Antibody Fv variants against UPF0125 protein CUN60_07530

The target was UPF0125 protein CUN60_07530, from Pseudomonadota: MELIEIEVAFATPLLQKIIKLTVPTNTKITEAIQLSGIEKYFPGYELTNMPVGIFGKRQFETENYTLKAGDRIEIYRPLSKTPNQKRLERAKNK

The starting antibody Fv, numbered sequentially along each chain: VH: QVQLVQSGAEVKKPGASVKVSCKAFGYTFTDHNIHWVRQAPGQGLEWVGWIDPFMNLTNYAQKFQGRVTMTRDTSISTAYMELSRLRSDDTAVYYCARSVDEYYSLDIWGQGTMVTVSS VL: DIQMTQSPSSVSASVGDRVTIACRASESVSNYLNWYQQRPGKAPQLLIYAADNLESGVPSRFSGSGSGTDFTLTINSLQPEDFATYYCQQSYSRYETFGGGTKLEIK

Predicted complex (target, then binder):
Amino acid sequence: MELIEIEVAFATPLLQKIIKLTVPTNTKITEAIQLSGIEKYFPGYELTNMPVGIFGKRQFETENYTLKAGDRIEIYRPLSKTPNQKRLERAKNK
Amino acid sequence: QVQLVQSGAEVKKPGASVKVSCKAFGYTFTDHNIHWVRQAPGQGLEWVGWIDPFMNLTNYAQKFQGRVTMTRDTSISTAYMELSRLRSDDTAVYYCARSVDEYYSLDIWGQGTMVTVSS
Amino acid sequence: DIQMTQSPSSVSASVGDRVTIACRASESVSNYLNWYQQRPGKAPQLLIYAADNLESGVPSRFSGSGSGTDFTLTINSLQPEDFATYYCQQSYSRYETFGGGTKLEIK
Repeated sequence: MELIEIEVAFATPLLQKIIKLTVPTNTKITEAIQLSGIEKYFPGYELTNMPVGIFGKRQFETENYTLKAGDRIEIYRPLSKTPNQKRLERAKNK
Repeated sequence: QVQLVQSGAEVKKPGASVKVSCKAFGYTFTDHNIHWVRQAPGQGLEWVGWIDPFMNLTNYAQKFQGRVTMTRDTSISTAYMELSRLRSDDTAVYYCARSVDEYYSLDIWGQGTMVTVSS
Repeated sequence: DIQMTQSPSSVSASVGDRVTIACRASESVSNYLNWYQQRPGKAPQLLIYAADNLESGVPSRFSGSGSGTDFTLTINSLQPEDFATYYCQQSYSRYETFGGGTKLEIK
């Protein structure tokens, strides 16, 4: 079994957290979020059910993503625009 | 309308630090990452890193780990790049640029800031 | 890091010519490949995003193609204002990289 080092990150306007952890290579994104303990800092959020990305690239099929050493799982607040919404806004603005 | 305006040229001695600013106009600053890209005289483009101004998260090229710090002030829609322990081969024009999608296409660029490092 | 190799490093052509510039990645970048134009003394400008999508406001004589490791930028009916250096950029990996550039000189 191979272990990898990864990070889990989430922020609100009031608090930002990045948690480093070591997990097996077959760990899923939702499991990594749970193992990080990051939820304890953000009561009222269900972080495992929120949109995520890896270094800014949105991951829509989280169950099929294979974590790599050095990955940072970035949990997005629901109020942020999605990548599709950003593309539509870009088209309007030239 | 949409634009990025950078701070003025800097002349530094080796070993010093430089901090370049990049002020955004005409869009919601926190909706887009800001990338920093440099270009030494007569040379190509070199990616330095990006900052996500909403999350306050950064991602730096390996070459710059430990020497670069990217920050922002969302109240004035401004991103910053600080490069420490300057050496002569850090002489370059430093650009900020906004990315707009998952392809990190850089659709709006600042005018560039010349940083000259000389003894 | 993924290395991006552009060829040729320079090209000289006449107004009206068709010019093709190649960009090859050391490993697959899928369609995470963007093209930029840089005129002397100016900041780069986005031409093509996601391999083959023309940026708004860019003349239709520019087009991009490719996926995986081999990409091309084509300029049909070259104009005097196309004198510039062209860069590809991959954004597939954690660390973005640019090609070395192709300088286009108009005869």

All structures and outcomes described here were predicted by a structural model, and none was measured.

The first trial put tyrosine in place of heavy-chain His32, and the variant ranked better than the start. The histidine, in CDR-H1, had no consistent partner, whereas the tyrosine lay against target Lys86, probably because its longer ring could reach the lysine's hydrocarbon stem. Heavy-chain Phe54 and Met55 also gained packing, though light-chain Arg94 lost a hydrogen bond. Tyr32 was carried forward.

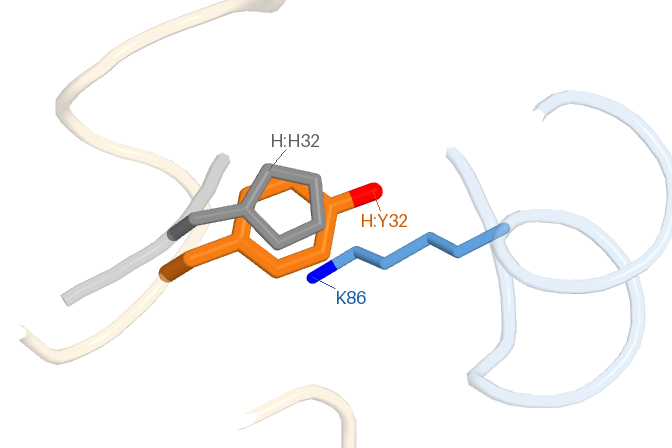
Tyrosine (orange) in place of heavy-chain His32 (gray), with target Lys86 (blue). Throughout, dashed lines are the polar contacts of just the one model drawn; some don't hold up in repeat predictions, and the text doesn't count them.

Alanine in place of heavy-chain Asp107, in CDR-H3, ranked level with the best design so far. The salt bridge to target Arg90 disappeared, and the alanine only grazed target Lys94. Heavy-chain Asp101 paired with Arg90 instead, which may have offset the loss. Asp107 was retained.

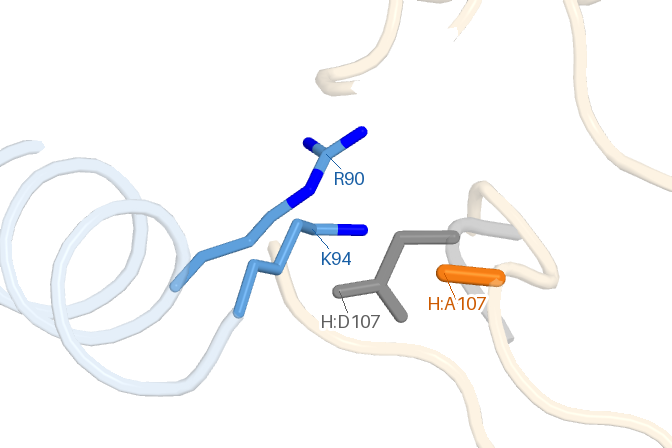
Alanine in place of heavy-chain Asp107, with target Arg90 and Lys94.

The third trial put aspartate in place of both heavy-chain Glu102 and Tyr104, and it outperformed the best design so far in silico. Within CDR-H3, position 102 stayed at the margin of the interface, while position 104 traded packing and a hydrogen bond at target Gly56 for a salt bridge with target Lys57. Light-chain Glu96 also paired with that lysine. Charge pairing was a plausible cause, although this trial alone could not separate the substitutions. Both were kept.

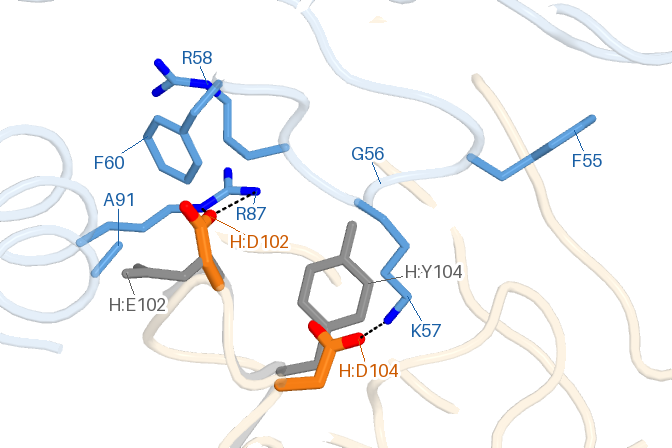
Aspartates in place of heavy-chain Glu102 and Tyr104, with target residues including Gly56, Lys57 and Arg58.

With tryptophan in place of light-chain Asn31, the design ranked far worse. This CDR-L1 asparagine had made no lasting contact, and the variant could not be placed reliably on the target, so the contacts offered no explanation.

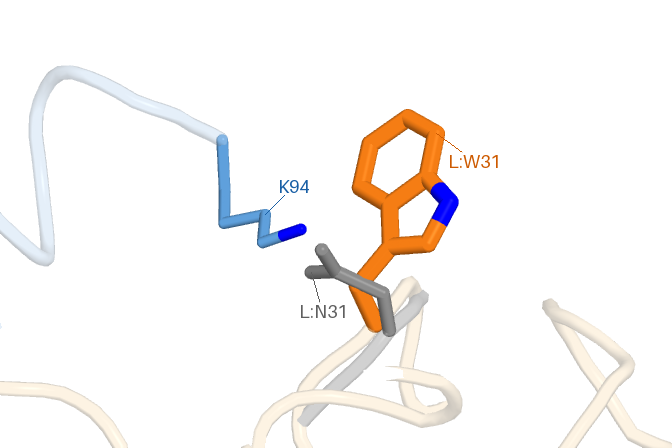
Tryptophan in place of light-chain Asn31, overlaid on the earlier design's pose, with target Lys94.

Arginine in place of light-chain Glu55, in CDR-L2, was expected to hurt greatly. The glutamate had formed a salt bridge with target Arg90. Its replacement found no stable partner, and the antibody shifted on the target. Reversing the charge probably turned attraction into repulsion, and Glu55 stayed.

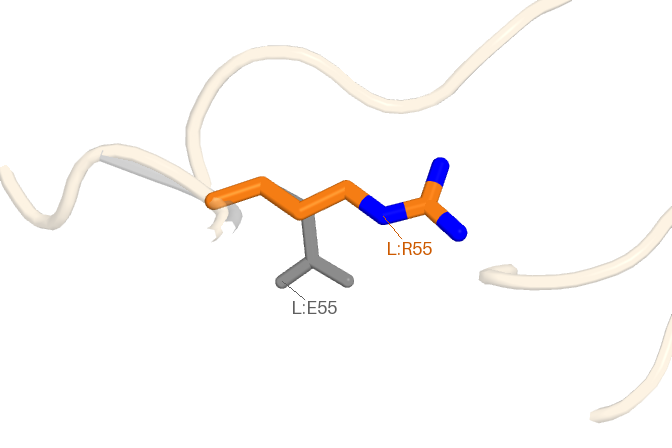
Arginine in place of light-chain Glu55, with the old binder overlaid on the new pose and no target residue near enough to draw.

Phenylalanine in place of light-chain Ser91 underperformed badly in silico. This CDR-L3 position kept its backbone hydrogen bond to target Lys57, and the ring added packing there, so no lost contact accounted for the result. One possibility was that a bulky, nonpolar group fitted poorly beside the lysine's salt bridges.

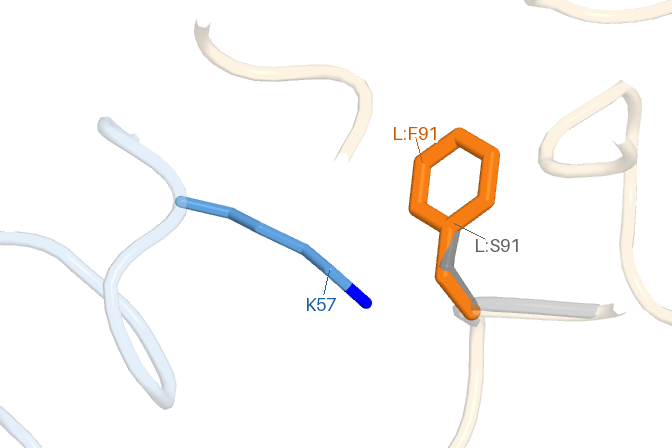
Phenylalanine in place of light-chain Ser91, with target Lys57 and the old binder overlaid on the new pose.

The seventh trial, phenylalanine in place of heavy-chain Asp31, ranked far below the best design so far. The CDR-H1 aspartate had no persistent contact in that design, and the variant's binding position was uncertain, leaving the cause unresolved.

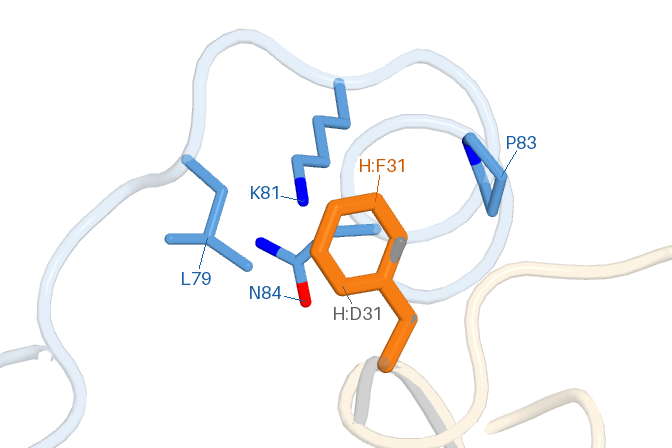
Phenylalanine in place of heavy-chain Asp31, overlaid on the earlier design's pose, with target Leu79, Lys81, Pro83 and Asn84.

Valine in place of heavy-chain Met55, together with isoleucine in place of light-chain Ala50, ranked far worse. The CDR-H2 methionine had rested on target Ala9, Phe10, Ala11 and Tyr76, while the CDR-L2 alanine had no regular partner. No dependable pose emerged for the variant. A short, branched valine may have failed to cover the methionine's patch, or the isoleucine may have crowded its neighbours, but neither was tested alone.

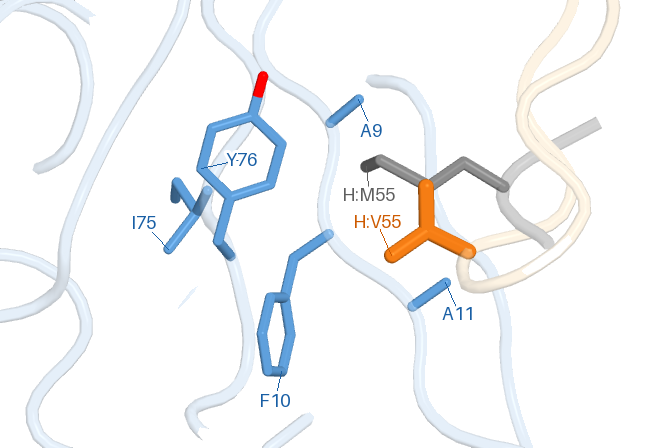
Valine in place of heavy-chain Met55, with target Ala9, Phe10, Ala11, Ile75 and Tyr76.

Tyrosine in place of heavy-chain Asp31 was predicted to hurt substantially. Unlike the aspartate, it packed against target Lys81 and Thr82 and hydrogen-bonded to the Lys81 backbone, but heavy-chain Met55 lost touch with target Tyr76. Since both aromatics fared poorly here, added bulk or the loss of negative charge near a basic surface may have been responsible.

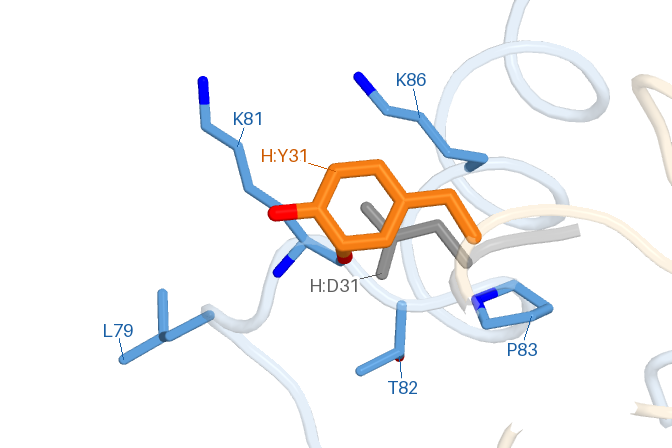
Tyrosine in place of heavy-chain Asp31, with target residues including Lys81, Thr82 and Lys86.

Aspartate in place of heavy-chain Tyr103 left the ranking essentially unchanged. Where the CDR-H3 tyrosine had made no sustained contact, the aspartate formed a salt bridge with target Arg87, and heavy-chain Asp101 gained one with target Lys86. The contacts did not explain why this brought no benefit, and the substitution was not kept.

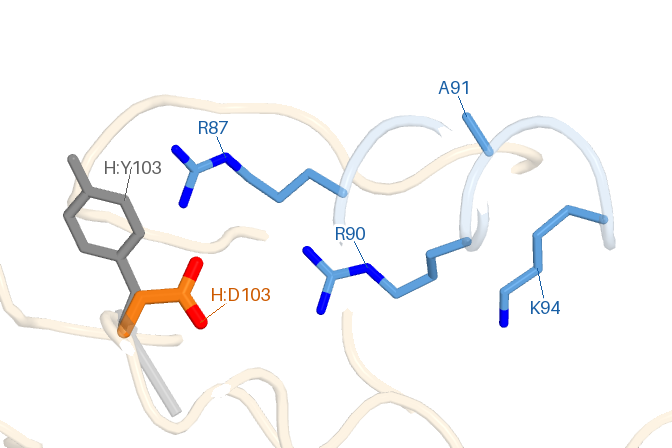
Aspartate in place of heavy-chain Tyr103, with target Arg87, Arg90, Ala91 and Lys94.

The eleventh trial combined arginine in place of light-chain Glu55 with glutamate in place of light-chain Ser91, and it underperformed by a wide margin in silico. The salt bridge from position 55 to target Arg90 was again lost and the pose moved, while Glu91 merely preserved the backbone hydrogen bond to target Lys57. The arginine had caused a large drop by itself, so the glutamate could not be judged.

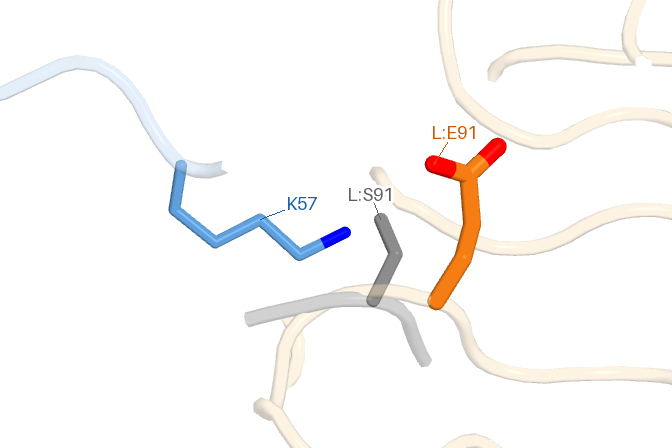
Glutamate in place of light-chain Ser91, with target Lys57.

Glutamate in place of heavy-chain Ser105 ranked better than the best design so far. The CDR-H3 serine had only brushed target Arg90, whereas the glutamate lay along it and formed salt bridges with both it and target Arg87. Nearby, heavy-chain Val100 settled against target Pro83 and Arg87, and heavy-chain Asp101 paired with target Lys86. A longer, acidic side chain apparently suited these arginines, a helical turn apart. Glu105 was carried forward.

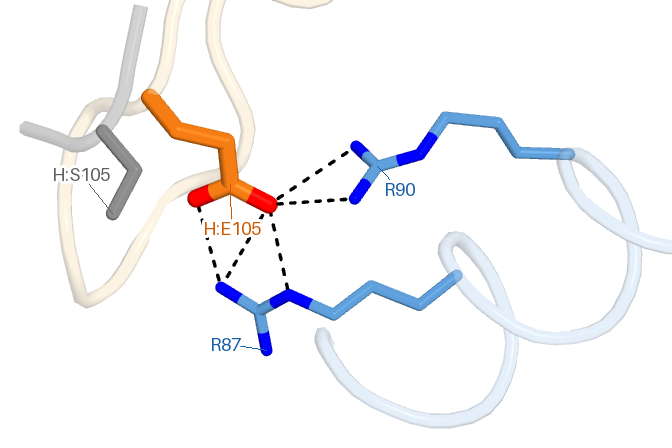
Glutamate in place of heavy-chain Ser105, with target Arg87 and Arg90.

Tyrosine in place of heavy-chain Asp104, a return to the starting residue, ranked far worse. It regained its contacts with target Gly56, but target Lys57 lost its salt bridges to this position and to light-chain Glu96. Light-chain Ser56 also lost a backbone hydrogen bond to target Lys94. This trial isolated position 104 and suggested that pairing with Lys57 mattered more than covering Gly56.

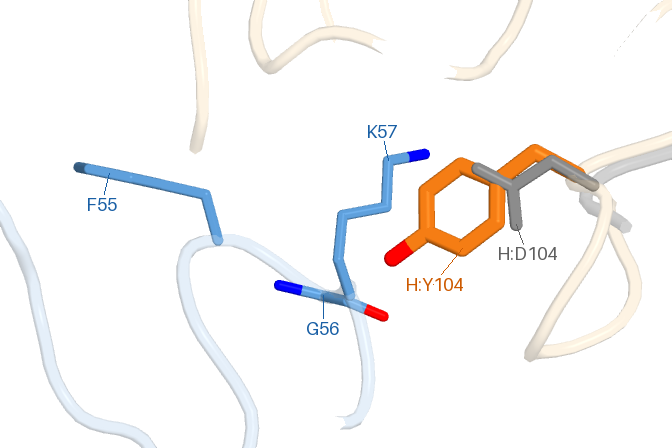
Tyrosine in place of heavy-chain Asp104, with target Phe55, Gly56 and Lys57.

Aspartate in place of light-chain Glu96, in CDR-L3, was expected neither to help nor to hurt. The shorter acid scarcely reached target Lys57 and gave up the salt bridge, perhaps tolerably because heavy-chain Asp104 still paired with that lysine. Glu96 remained.

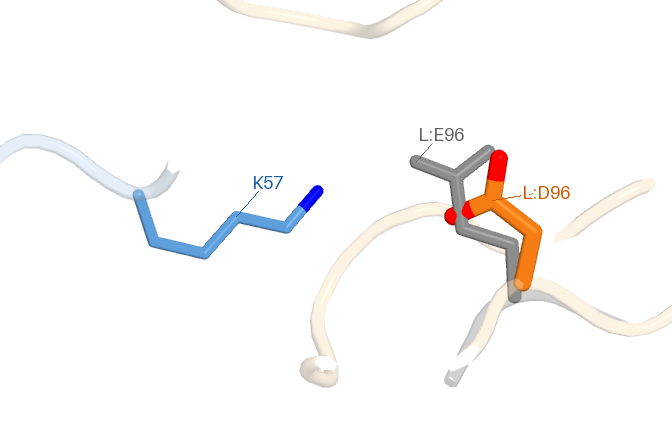
Aspartate in place of light-chain Glu96, with target Lys57.

Tryptophan in place of heavy-chain Val100 strongly underperformed the best design so far in silico. The valine had sat against target Pro83 and Arg87. The tryptophan instead leaned on target Lys86 and Arg90 and hydrogen-bonded to the Lys86 backbone. Despite other gains, the salt bridges from heavy-chain Asp101 to Lys86 and heavy-chain Glu105 to Arg87 were lost, suggesting that the large ring disturbed the fit of CDR-H3 against the helix.

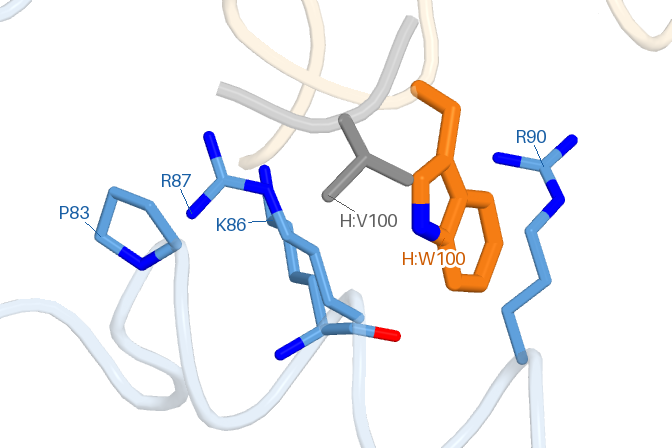
Tryptophan in place of heavy-chain Val100, with target Pro83, Lys86, Arg87 and Arg90.

The overall best design came from the twelfth trial and carried heavy-chain Tyr32, Asp102, Asp104 and Glu105. It ranked far better than the start, with a confidently predicted interface.

Its sequence: VH: QVQLVQSGAEVKKPGASVKVSCKAFGYTFTDYNIHWVRQAPGQGLEWVGWIDPFMNLTNYAQKFQGRVTMTRDTSISTAYMELSRLRSDDTAVYYCARSVDDYDELDIWGQGTMVTVSS VL: DIQMTQSPSSVSASVGDRVTIACRASESVSNYLNWYQQRPGKAPQLLIYAADNLESGVPSRFSGSGSGTDFTLTINSLQPEDFATYYCQQSYSRYETFGGGTKLEIK

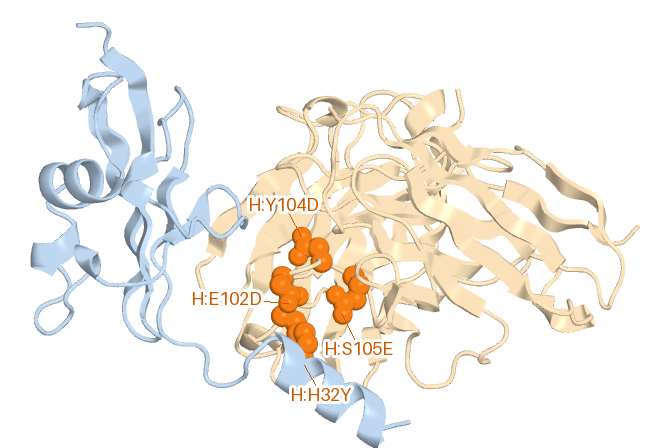
The final complex, with the target pale blue, the binder pale orange and side chains that differ from the start as orange spheres.

The predictions favored acidic side chains placed to meet the target's lysines and arginines. The clearest cases were heavy-chain Asp104 at target Lys57, heavy-chain Glu105 at target Arg87 and Arg90, and light-chain Glu55 at target Arg90 and Lys94. Not every salt bridge counted: adding one at heavy-chain position 103, or removing one at heavy-chain 107 or light-chain 96, made little difference.

They also favored tyrosine at heavy-chain 32 against target Lys86, a compact valine at heavy-chain 100 and a small serine at light-chain 91. Hydrophobic CDR-H2 residues supplied much of the remaining modelled interface, with Trp50 on target Phe55, and Phe54, Met55 and Leu57 around the target strand beginning at Ala9, although none was varied alone. The changes to avoid were a positive charge at light-chain 55, tyrosine at heavy-chain 104, the valine and isoleucine pair at heavy-chain 55 and light-chain 50, and large aromatics at heavy-chain 31 and 100 or light-chain 31 and 91, even where they added contacts.